A minibinder for a Rhizobium MOSC domain-containing protein

The starting design is a 67-residue minibinder that lays two helices and their connecting loop against a MOSC domain-containing protein from Rhizobium.

Target sequence: MGETVGTIEEIWRYPVCSIGGERLDKASVTVNGIHGDRTHLLVDLDTGEVASPEKTPRWRPALILSSWHNGSEVLVSSSTWEKMAIGPDLDAALSDFMGFRCGIRPIGAAPGTDISRTSSLKPRYEIAPLHLLTVKSVSDLASLLPESVIDRQRFRPNLVLATGSSEDGWLARNWASGTVGGTITEKTKRCGMTMVAQPDLPEDPDILRTIVRQRARCIGVYSGVTDEGTLSVGDTFSLL

Starting binder: QLSPEERRERLREELERLLEQYLEGYRKARDRDWSEFGDEDDDYSPETFAEEAEETAEAFERPLRRL

All structures and outcomes here are computed predictions, so experiments might show something different.

On the binder's first helix, L11, L15 and L18 cover a patch that includes target I64, T80, F97 and A197. The binder's loop reaches target P205, D206 and R209, and its second helix lies along target P57, R60 and P61. Each candidate is made from, and compared with, the best design so far, called the template.

Candidate 1. What is the binding outcome of G to N at position 25?

Result: A predicted reduction. This first-helix glycine only grazes target E203 and P205, and with asparagine the binder has no reliable placement. There may be little room for a side chain here.

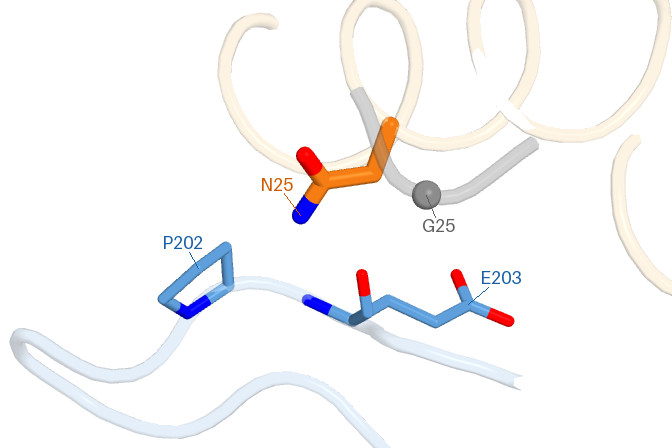
G to N at position 25 near target P202 and E203, with the old residue gray, the new one orange and the target's residues blue. In every panel, a dashed line is a polar contact in that particular model; the text follows the consensus of the predictions, so the two can differ.

Candidate 2. Does T to E at position 56 improve binding?

Result: No, a large regression is predicted. The second-helix threonine rests against target R60 and hydrogen-bonds to it. Glutamate could in principle pair with arginine, but no convincing complex emerges, perhaps because it is too long for the space.

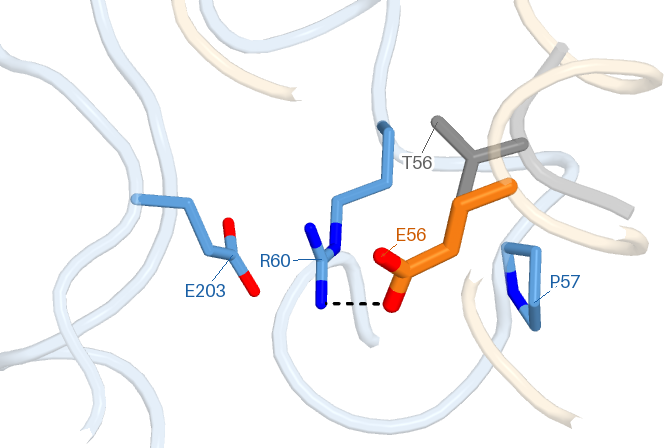
T to E at position 56, with target P57, R60 and E203.

Candidate 3. How do L to F at position 15 and G to L at position 25 change affinity?

Result: They probably lower it greatly. Binder L15 nestles against target I64 and F97, while binder G25 skims the surface. Both mutations add bulk to the first helix, so crowding is plausible, but the new pose is too uncertain to confirm it.

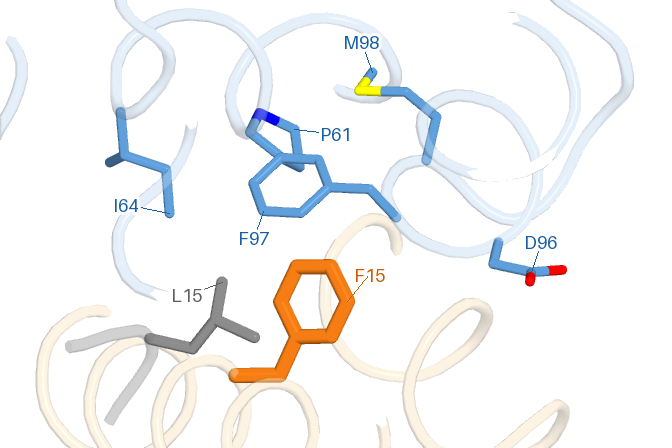
L to F at position 15, with target P61, I64 and F97.

Candidate 4. What do E to D at position 14 and L to Q at position 15 mean for target engagement?

Result: Probably weaker engagement. Shortening binder E14 may break its hydrogen bond to target S79, and glutamine brings a polar group to a hydrophobic patch. Without a dependable pose, the two effects cannot be separated.

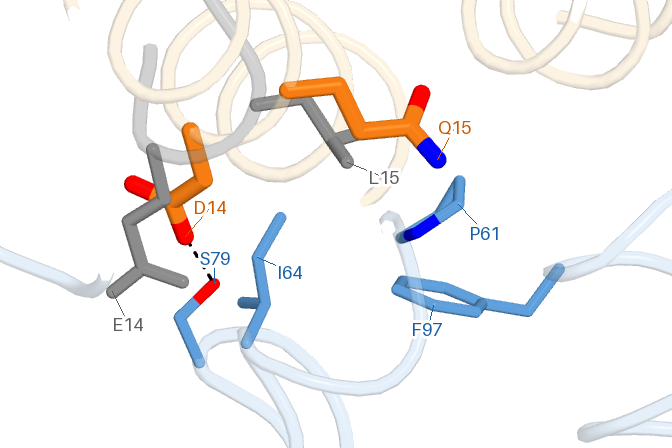
L to Q at position 15 and E to D at position 14, with target I64, S79 and F97.

Candidate 5. E to D at position 14 with F to W at position 60: keep or toss?

Result: Toss; predicted binding worsens sharply. Binder F60, on the second helix, presses against target R60 and P61. Tryptophan may be too large there, although the shortened acid at position 14 could also contribute, and the binder's placement is unresolved.

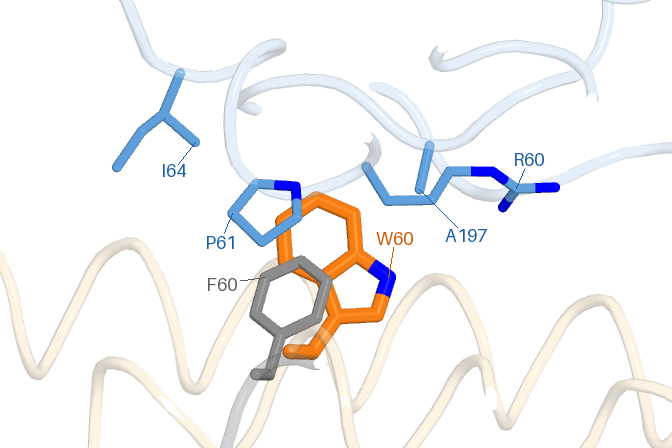
F to W at position 60, with target R60, P61, I64 and A197.

Candidate 6. What is the outcome of D to N at position 41 with F to V at position 60?

Result: A large reduction in predicted binding. Asparagine lacks the charge behind the salt bridge from binder loop residue D41 to target R209, and valine offers target R60 and P61 less surface than a ring. Either could matter, and no trustworthy pose settles it.

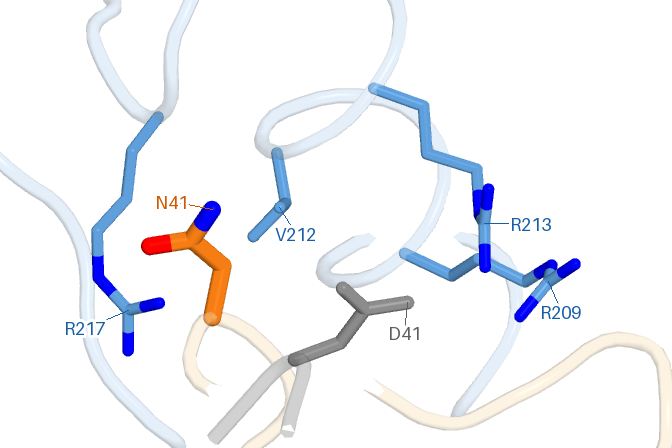
D to N at position 41, with target R209, V212, R213 and R217.

Candidate 7. Is R to S at position 10 with F to D at position 60 an improvement?

Result: No, modelled binding is far worse. First-helix R10 of the binder leans on target S79, which serine may not reach. Aspartate replaces a broad ring with a small charge that is costly to bury. Both explanations are inferences, since the complex is poorly defined.

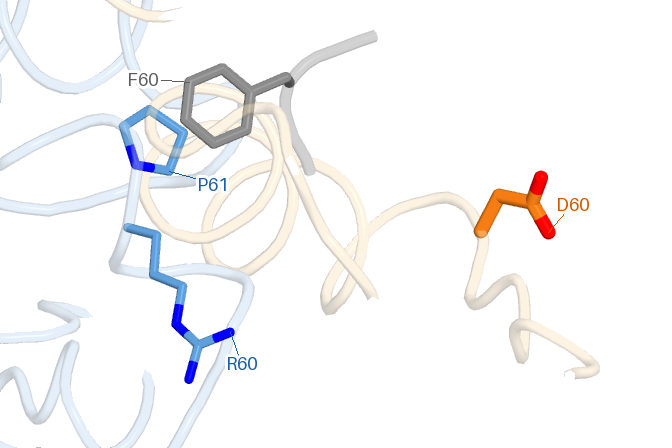
F to D at position 60, overlaid on the template's pose, with target R60 and P61.

Candidate 8. How do Y to K at position 22 and F to R at position 37 affect affinity?

Result: They probably lower it steeply. Binder Y22, on the first helix, contacts target R60, A197 and E203, and binder F37, in the loop, lies against target R209. The candidate finds no reliable pose, possibly because both new positive charges face arginines.

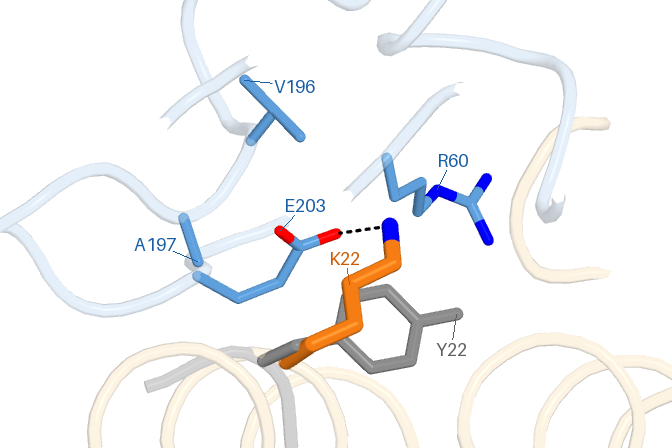
Y to K at position 22, with target R60, A197 and E203.

Candidate 9. What does A to L at position 59 do to target engagement?

Result: Probably much weaker engagement. The alanine tucks against target R58 and P61, whereas the leucine variant cannot be placed with confidence. A small side chain likely lets the second helix approach closely.

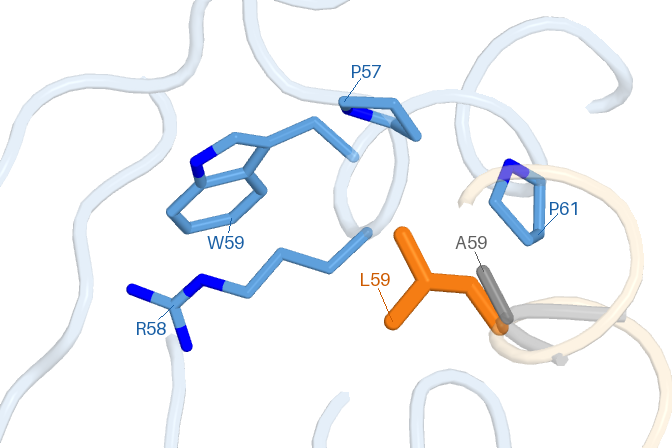
A to L at position 59, overlaid on the template's pose, with target P57, R58 and P61.

Candidate 10. E to R at position 14 with E to F at position 55: keep or toss?

Result: Toss; computed binding worsens. Binder position 14 trades its hydrogen bond to target S79 for one to the backbone of target I64, and touches target P199. On the second helix, phenylalanine meets target P57 just as glutamate does. Other contacts appear too, so the contacts do not explain the decline.

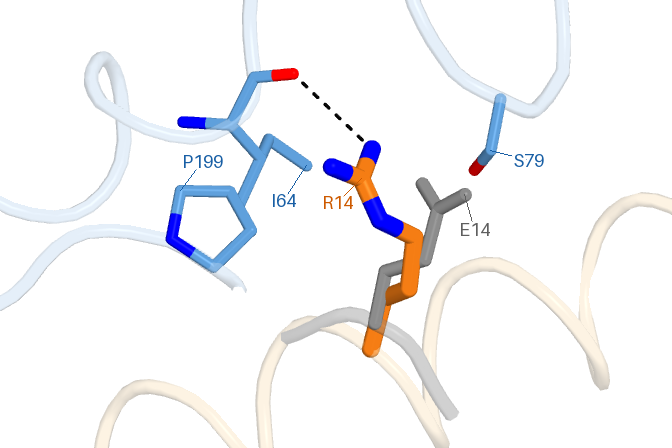
E to R at position 14, with target I64, S79 and P199.

Candidate 11. What is the binding outcome of L to E at position 11 with Y to H at position 22?

Result: A large predicted improvement, and both mutations enter the template. Binder L11 simply rests on target S79, T80 and F97. Glutamate exchanges the target F97 contact for I64 and hydrogen-bonds to target S78 and T80 and to the backbone of S79 and T80. Such a loop, rich in hydroxyls and backbone amides, suits a carboxylate. Binder H22 stays against target R60 and A197 and now hydrogen-bonds to target E203. Elsewhere, binder E36 gains a salt bridge to target R213, while binder Q21 releases target L201 and E203. The new polar contacts plausibly drive the gain, but neither mutation can be credited alone.

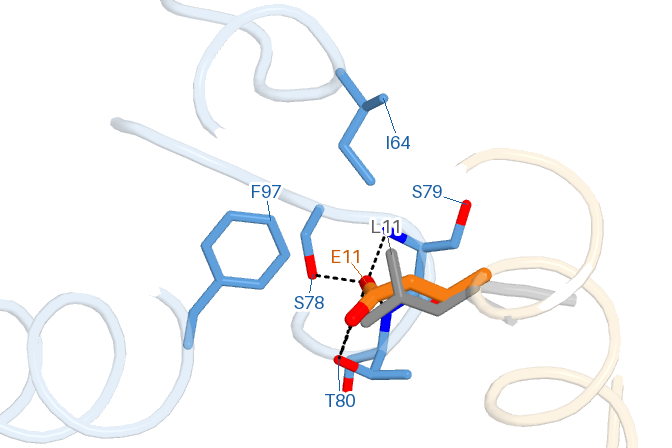
L to E at position 11, with target I64, S78, S79, T80 and F97.

Candidate 12. Does E to T at position 11 improve binding?

Result: No, a large regression is expected. Threonine still hydrogen-bonds to target S79 and the T80 backbone, and touches target F97, but it loses target S78 and I64. This suggests that the loop needs glutamate's reach or charge, and that polarity alone is insufficient.

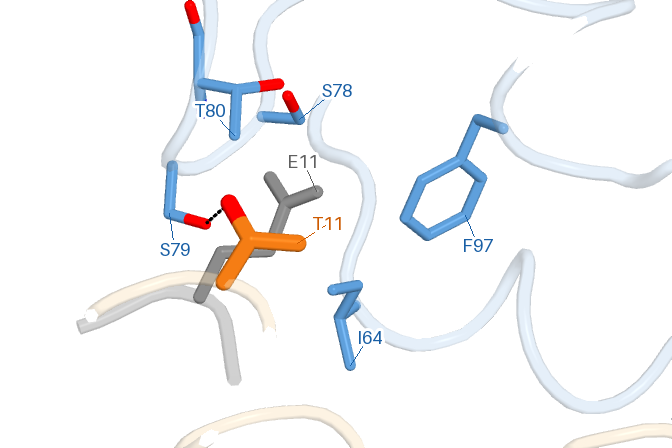
E to T at position 11, with target S78, S79, T80 and F97.

Candidate 13. How do R to S at position 8 and F to L at position 49 change affinity?

Result: They probably leave it about the same, and the template stands. Binder position 8, on the first helix, nearly loses touch with target T80, and position 49, on the second, lets go of target M195. These contacts seem dispensable, though a new one between binder W34 and target R209 may compensate.

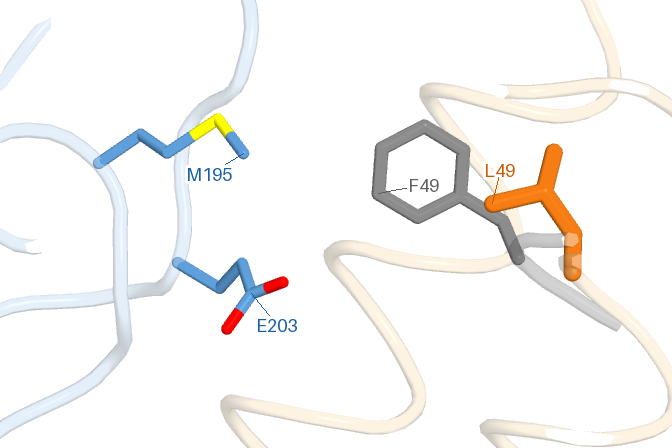
F to L at position 49, with target M195 and E203.

Candidate 14. What does E to K at position 52 mean for target engagement?

Result: Probably stronger engagement, and lysine joins the template. This second-helix position keeps touching target P57 but gives up its salt bridge to target R60. That arginine now hydrogen-bonds to binder H22 instead of binder T56. Binder K28 and A29 settle onto target P205, while binder R17 loses its salt bridge to target D200. Lysine adds no contact itself, so the benefit may come from this rearrangement.

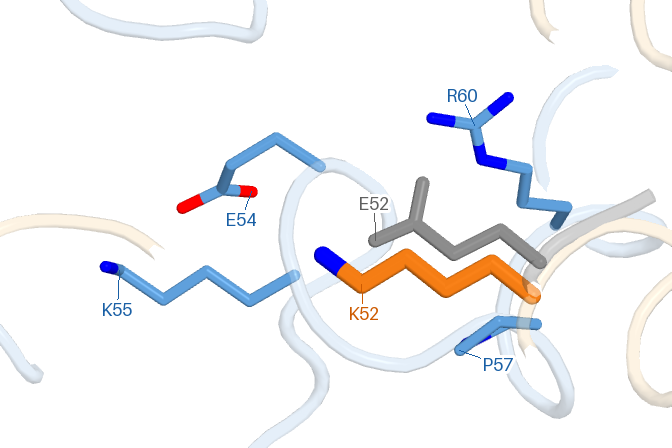
E to K at position 52, with target E54, K55, P57 and R60.

Candidate 15. K to F at position 28 with E to Q at position 36: keep or toss?

Result: Toss; modelled binding worsens. Phenylalanine only brushes target P205, where lysine rests against it. In the binder's loop, glutamine reduces the salt bridge with target R213 to a hydrogen bond. Binder H22 also loses its bond to target E203. Any of these losses could contribute.

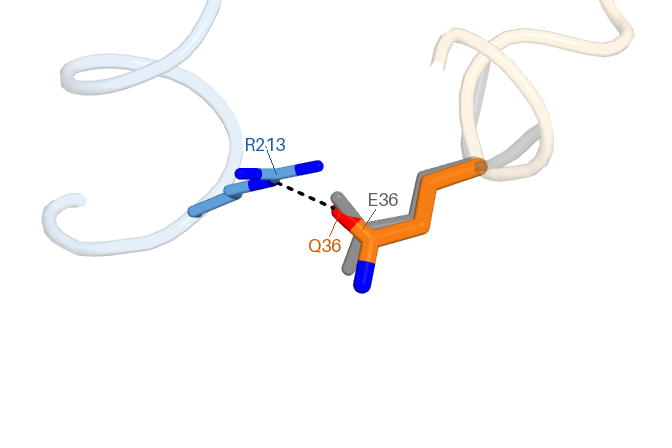
E to Q at position 36, with target R213.

Candidate 16. What is the outcome of W to Y at position 34 with F to Y at position 60?

Result: A large drop in predicted binding. Binder W34, in the loop, spans target M195, P205 and R209. Tyrosine there gains a hydrogen bond to target D206 but leaves M195, and binder R32 and D33 lose contacts with target R209. Binder Y60 retains phenylalanine's contacts, which makes the loop the likelier cause.

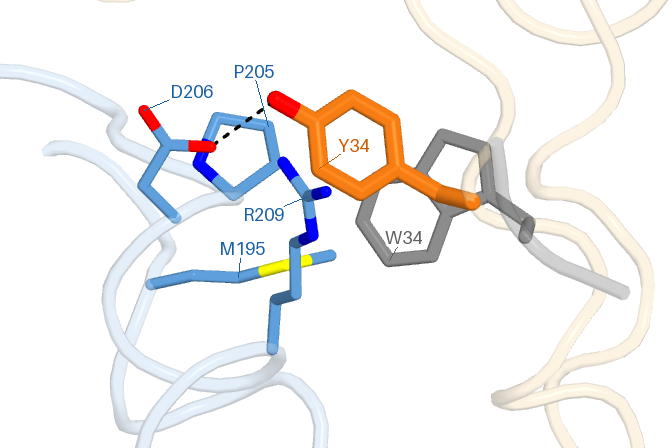
W to Y at position 34, with target M195, P205, D206 and R209.

Candidate 17. Is A to G at position 29 an improvement?

Result: No, computed binding is far worse. The alanine's methyl group sits on target P205, and without it no dependable pose appears. Glycine may both remove that contact and loosen the first helix.

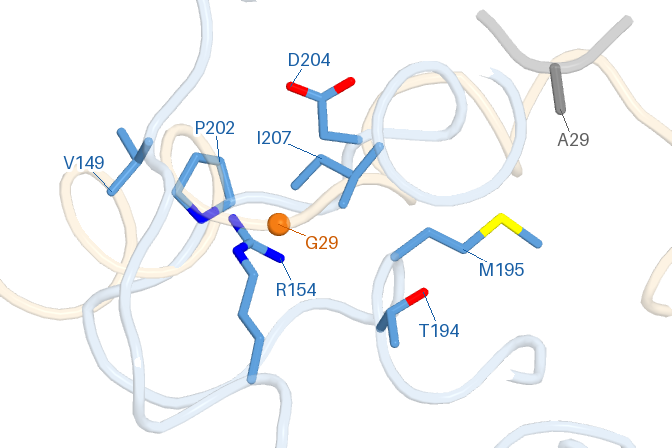
A to G at position 29, overlaid on the template's pose, with target M195, P202, D204 and I207.

Candidate 18. How do F to Y at position 60 and R to Y at position 66 affect affinity?

Result: Probably very little, and neither is carried forward. Binder Y60 stays against target R60 and P61 and adds a hydrogen bond to the R60 backbone. Further along the second helix, binder Y66 touches target D96 and F97, as arginine does. Gains and losses elsewhere may cancel out.

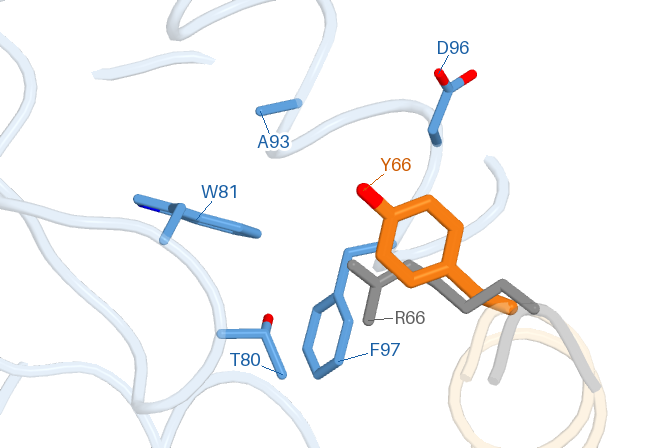
R to Y at position 66, with target W81, D96 and F97.

The best design overall is candidate 14, predicted to bind far better than the start. It carries L to E at position 11, Y to H at position 22 and E to K at position 52.

Final binder: QLSPEERREREREELERLLEQHLEGYRKARDRDWSEFGDEDDDYSPETFAEKAEETAEAFERPLRRL

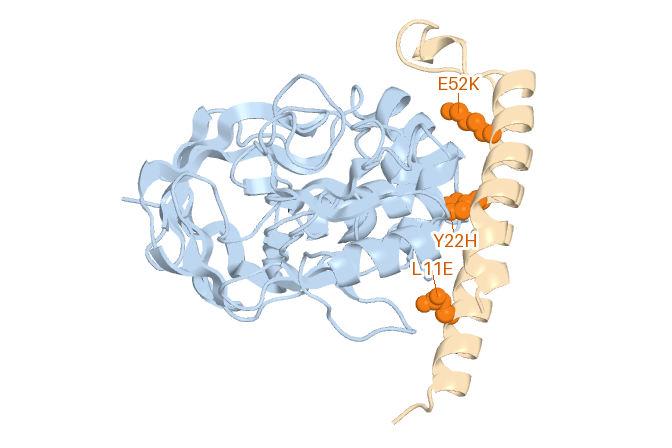
The final complex, with the target pale blue, the binder pale orange and the side chains that differ from the start as orange spheres.

What does this target want from a binder? On the first helix, the predictions favor glutamate at position 11 to grip the target's S78 to T80 loop. They also favor leucine at 15 against target I64 and F97, and histidine at 22 between target R60 and E203, though neither position is changed alone. In the loop, paired mutations point to tryptophan at 34, phenylalanine at 37 and an acid at 36, facing the target's M195, R209 and R213. On the second helix, lysine is preferred to glutamate at 52, and phenylalanine suits 60, where tyrosine appears tolerable.

The predictions also favor keeping close approaches small, with glycine at binder position 25, alanine at 29 and 59, and threonine at 56. They argue against added bulk at 25, 56 or 59, against glycine at 29 and, more tentatively, against positive charges at 22 and 37 beside the target's arginines.